# Antibody substitutions at the surface of a Chloroflexota glutaredoxin domain protein

A surface that mixes aromatic rings, charged side chains and exposed backbone poses a chemical problem: a binder must cover the greasy parts while compensating polar groups for the water they lose. Here that surface belonged to a glutaredoxin domain-containing protein from Chloroflexota, and the binder was an antibody Fv. All structures were modelled, and every effect on binding was judged from a prediction model's assessment of the interface, with nothing measured.

Target sequence: MTQPTSEIVMYTHPDCPFSAAAKMDYRRNKTPYTEIDLGQQPEKIPELTALTNGERITPVIVEGSQVTIGFKGQY

Starting Fv: VH: QVQLVQSGAEVKKPGASVKVSCKASGYTSTKYKFEWVRQAPRQGLEWMGEIAGYWHSVRLNQKFKDRVTMTRDTSTSTVYMELSSLRSEDTAVYYCARYDGDFEDVYWGQGTLVTVSS VL: DIVMTQTPLSLSVTPGQPASISCRSSQSLLHPNGFVLLYWYLHKPGQPPQLLIYEATKRASGVPDRFSGSGSGTDFTLKISRVEAEDVGVYYCMQILQLPKTFGGGTKVEIK

H: and L: mark the antibody's heavy and light chains, each numbered sequentially, and residues without a prefix belong to the target. Each mutant was built on and compared with the baseline, the best design up to that point.

1. H:Y54T + L:L37Q was expected to hurt. In CDR-H2, H:Y54 had hydrogen-bonded to H13 and rested against H13 and D15, while L:L37 in CDR-L1 had covered K72 and G73. The mutant could not be placed reliably, so its contacts were unknown, and neither substitution could be blamed alone.

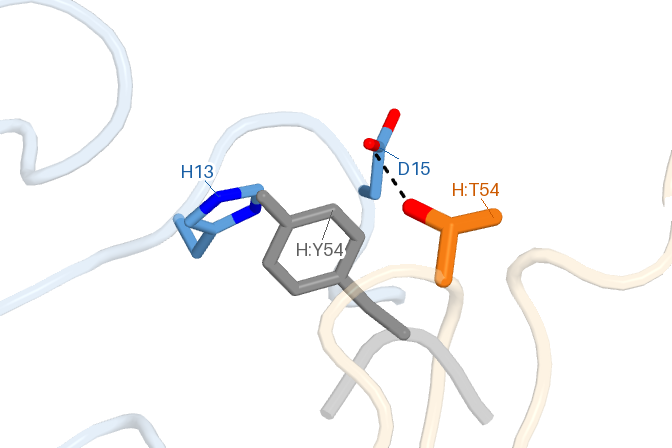
H:Y54T is shown beside H13 and D15, with the old side chain gray, the new one orange and target residues blue. Only one of the repeated predictions is pictured each time, with dashes for its possible hydrogen bonds; the text follows the consensus of the predictions, so the two can differ.

2. H:W55E + L:L99Y left predicted affinity about the same and was not kept. The CDR-H2 tryptophan had nestled among H13, I45, R56, I57 and T58, whereas glutamate made a salt bridge to R56. In CDR-L3, leucine had only grazed Y75, but tyrosine packed against it and hydrogen-bonded to Q74. These gains may have offset the lost tryptophan packing.

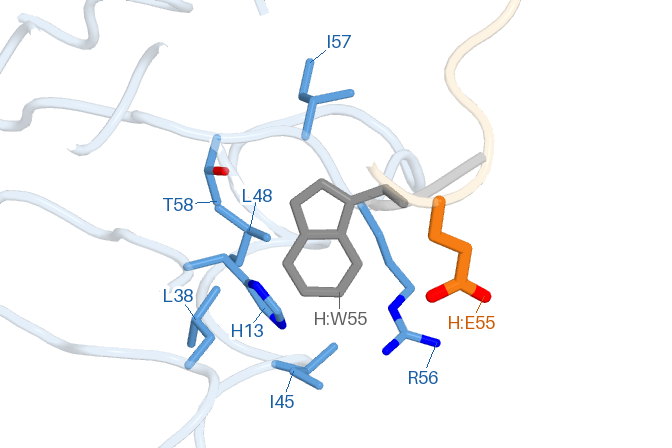
H:W55E is shown among H13, L38, I45, L48, R56, I57 and T58.

3. With H:K33R, predicted affinity decreased. This CDR-H1 lysine had lain against F18 and hydrogen-bonded to Q74 and the Y75 backbone. Arginine preserved the charge, so its longer, broader shape may have been the problem, although no dependable structure emerged to show this.

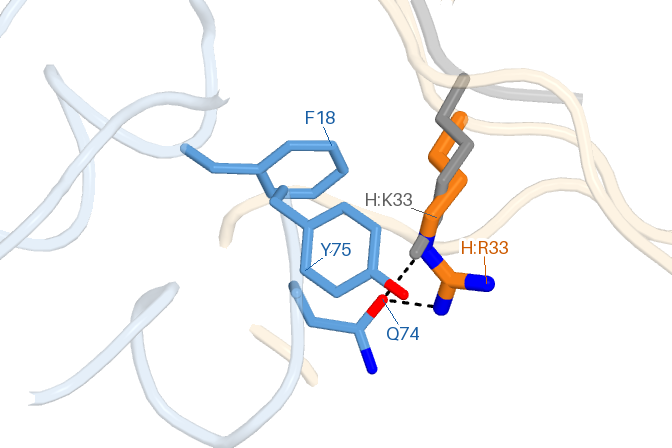
H:K33R appears with F18, Q74 and Y75.

4. H:R59W was expected to hurt binding. The CDR-H2 arginine had formed a salt bridge with target E55 and leaned on Y75. Tryptophan offered a ring but no charge, a plausible cost, though the mutant's placement was uncertain.

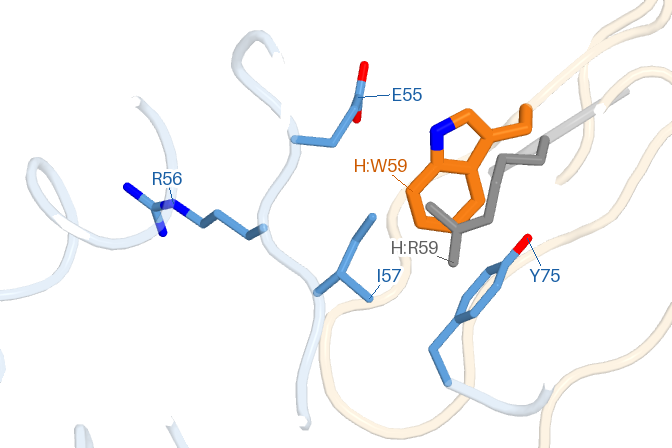
H:R59W is drawn near target E55, R56, I57 and Y75.

5. H:F103W + L:E55F decreased predicted affinity sharply. H:F103 in CDR-H3 had fitted among F18, F71, K72 and Q74, and L:E55 in CDR-L2 had paired with the charge of K72. Crowding by the larger ring, loss of the salt bridge, or both could have been responsible, but the new contacts could not be established.

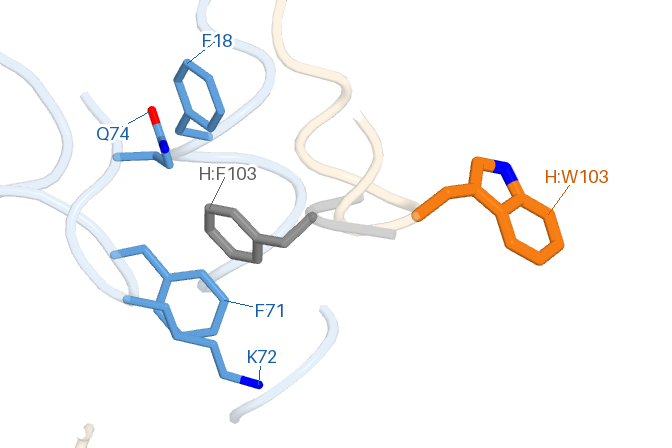
H:F103W is laid onto the earlier design's pose beside F18, F71, K72 and Q74.

6. L:N33S + L:K58N was expected to make little difference, and the starting design remained the baseline. In CDR-L1, serine gave up the asparagine's contact with T68, suggesting that it had contributed little. Neither lysine nor asparagine at L:58, in CDR-L2, engaged the target consistently.

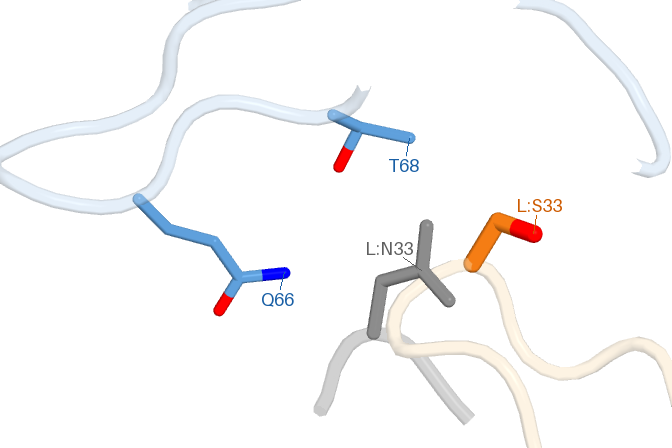
L:N33S is shown with Q66 and T68.

7. L:N33R increased predicted affinity and entered the baseline. Where asparagine had touched T68, arginine formed a salt bridge with D25 and both packed against and hydrogen-bonded to Y26. H:R59 also gained a hydrogen bond to Y75. A long, positive side chain apparently reached partners unavailable to asparagine or serine.

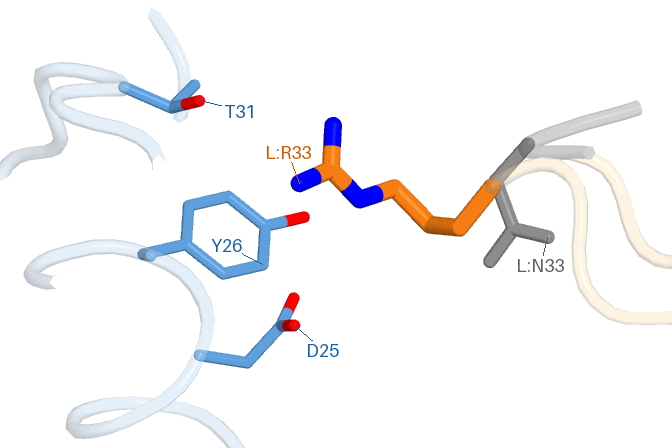
L:N33R appears near D25, Y26 and T31, with the old binder laid onto the new pose.

8. H:Y54T + L:F35H was expected to help, and both substitutions were carried forward. Threonine still touched H13 but lost the tyrosine's hydrogen bond and D15 contact. In CDR-L1, histidine kept the phenylalanine's contact with K72 but not F71. These local losses did not explain the gain, which may have come from resettling elsewhere: H:W55 reached L48, L:P32 met T68, and L:H31 hydrogen-bonded to the I69 backbone. The result also cast suspicion on L:L37Q in mutant 1, though the backgrounds differed.

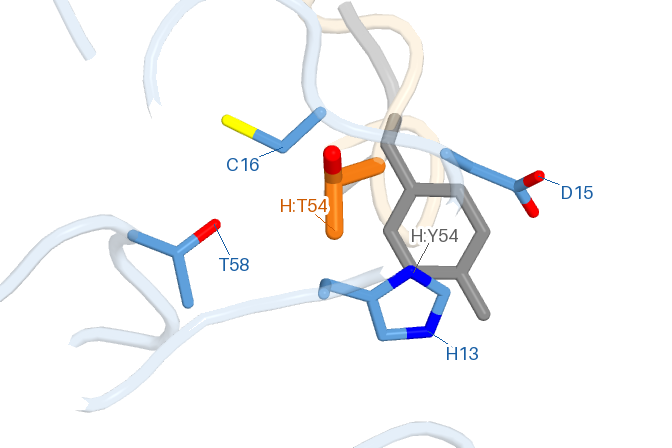
H:Y54T is drawn with H13, D15, C16 and T58.

9. Predicted affinity held roughly steady with H:T54I + H:Y99R, which was not adopted. Isoleucine extended the threonine's packing from H13 to D15 and C16. In CDR-H3, tyrosine had rested on Q74, while arginine only brushed F18 and Q74. H:K31 also lost a salt bridge with D15, so gains and losses may have cancelled.

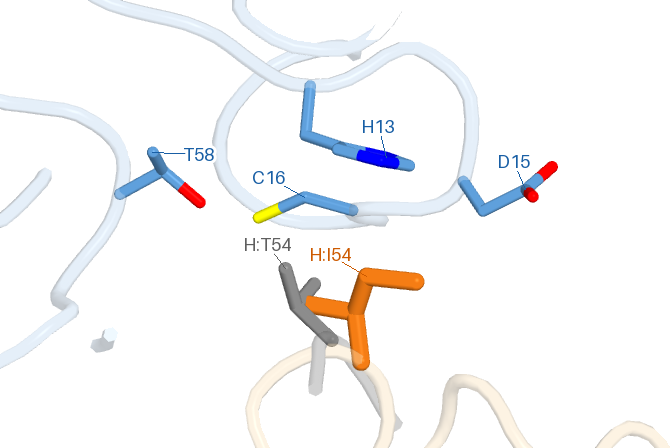
H:T54I is shown beside H13, D15, C16 and T58.

10. H:F103S decreased predicted affinity. Phenylalanine had contacted F18, A21, F71, K72 and Q74, whereas serine made no lasting contact. The small polar side chain probably left this partly aromatic patch uncovered.

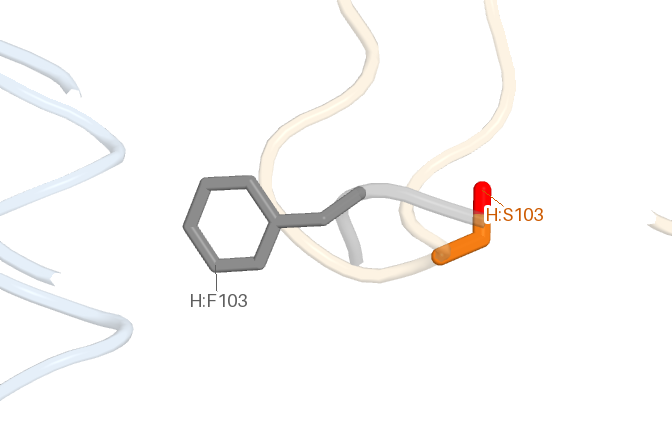
H:F103S is shown with the old binder laid onto the new pose and no target residue near enough to draw.

11. H:F103I was expected to hurt severely. Of the phenylalanine's partners, isoleucine retained only Q74, suggesting that a branched hydrophobic side chain could not stand in for the flat ring. The contacts did not clearly explain why the penalty exceeded that of serine.

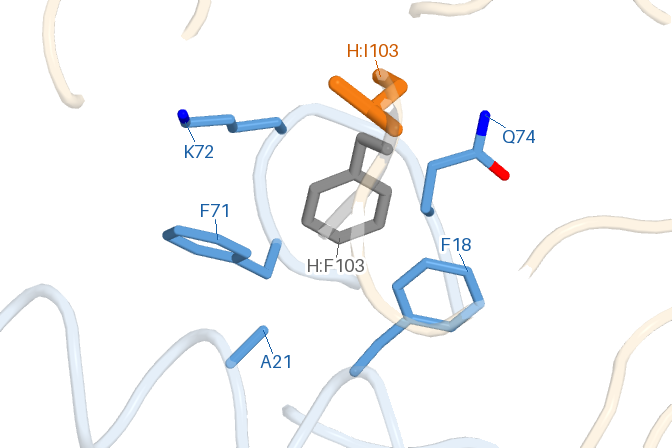
H:F103I appears among F18, A21, F71, K72 and Q74.

12. For L:P32N + L:Y39Q, both in CDR-L1, predicted affinity decreased. Asparagine preserved the proline's contact with T68, and glutamine lost the tyrosine's faint touch on Q74. H:F103 also lost its packing against F71 and K72, so one or both original residues may have supported the interface indirectly.

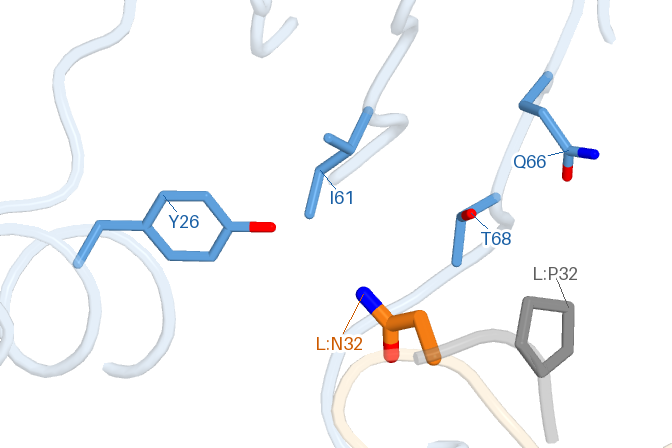
L:P32N is drawn near Y26, I61, Q66 and T68.

13. H:Y99R + L:L37E brought a large decrease in predicted affinity. Arginine again replaced the tyrosine's Q74 packing with glancing contacts. Glutamate stayed against K72 and traded the leucine's packing on G73 for a backbone hydrogen bond, but formed no salt bridge. Because H:Y99R had been tolerated in mutant 9, L:L37E was the likelier cause, perhaps through partial burial of its charge, although it was never tested alone.

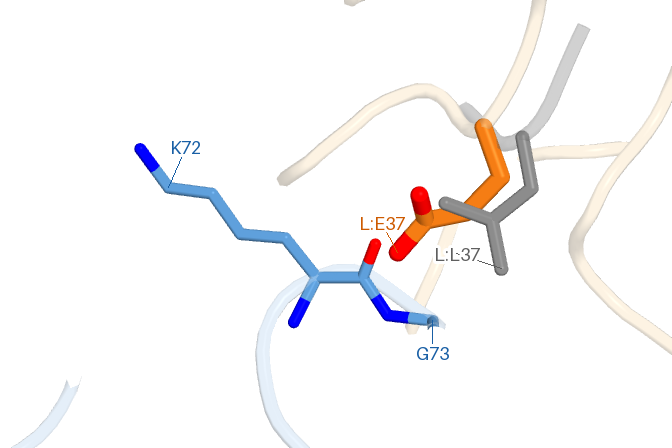
L:L37E is shown beside K72 and G73.

14. L:K101Q, in CDR-L3, was expected to hurt. Lysine and glutamine both merely skimmed Q74, so direct contacts offered no explanation. Elsewhere, H:K33 lost its bond to the Y75 backbone and H:W55 lost L38 and L48, while H:T54 gained contacts. Removing the positive charge may have shifted how the Fv sat.

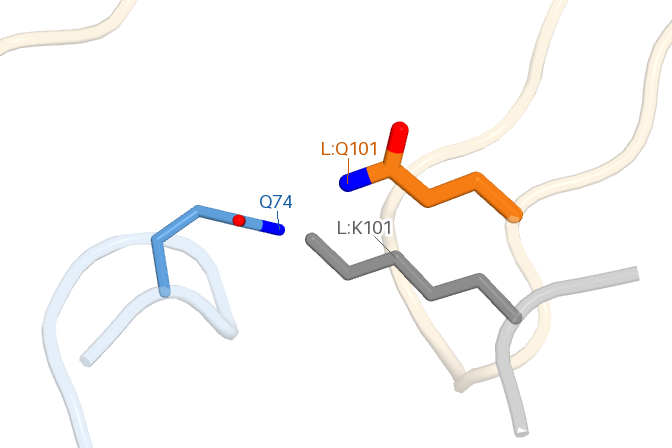
L:K101Q appears next to Q74.

15. With L:H35W + L:K101R, predicted affinity increased, and both were kept. Tryptophan spread across T68, F71 and K72, where histidine had met only K72. Arginine replaced the lysine's marginal Q74 contact with a hydrogen bond to the G73 backbone. New hydrogen bonds also joined L:Y39 to Q74 and H:T54 to the D15 backbone. Broader packing and better polar pairing were both plausible causes, and the credit could not be divided.

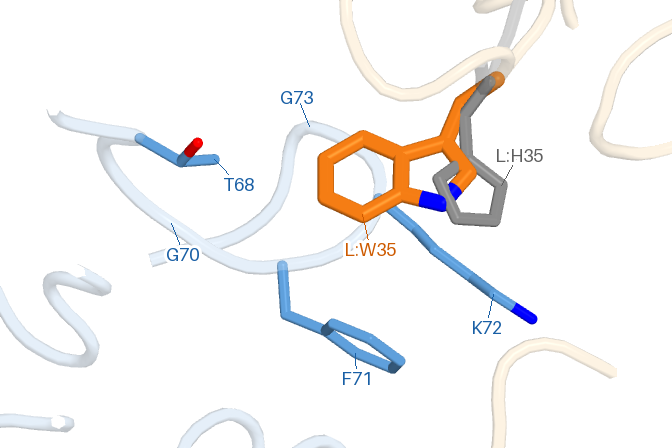
L:H35W is drawn with T68, G70, F71, K72 and G73.

Mutant 15 was the best design overall. It carried H:Y54T + L:N33R + L:F35W + L:K101R relative to the start, with a large increase in predicted affinity and a confidently modelled interface.

Final Fv: VH: QVQLVQSGAEVKKPGASVKVSCKASGYTSTKYKFEWVRQAPRQGLEWMGEIAGTWHSVRLNQKFKDRVTMTRDTSTSTVYMELSSLRSEDTAVYYCARYDGDFEDVYWGQGTLVTVSS VL: DIVMTQTPLSLSVTPGQPASISCRSSQSLLHPRGWVLLYWYLHKPGQPPQLLIYEATKRASGVPDRFSGSGSGTDFTLKISRVEAEDVGVYYCMQILQLPRTFGGGTKVEIK

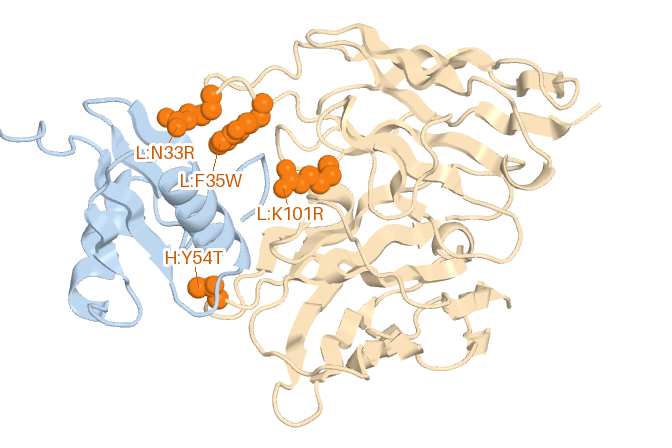
The whole final complex is shown with the target pale blue, the binder pale orange and side chains that differ from the start as orange spheres.

The predictions favored aromatic cover over F18, F71 and K72. The firmest evidence was for phenylalanine at H:103, with tryptophan at L:35 extending the packing toward T68. H:W55 covered another patch around L38, I45 and L48, although its replacement was tolerated alongside L:L99Y. Nearby, threonine sufficed at H:54.

Around this packing, the predictions favored long, positive side chains: lysine at H:33 by F18 and Q74, arginine at H:59 by Y75, and lysine or arginine at L:101. Arginine at L:33 was expected to help by itself and kept its hydrogen bond to Y26, although its acidic partner changed from D25 to E63 in the final model.

The changes to avoid, on these predictions, were serine or isoleucine at H:103, arginine at H:33, and loss of charge at H:59 or L:101. Less certainly, because the evidence came from paired substitutions, the models favored keeping L:L37 hydrophobic against K72 and G73, L:E55 acidic beside K72, and L:P32 and L:Y39 intact.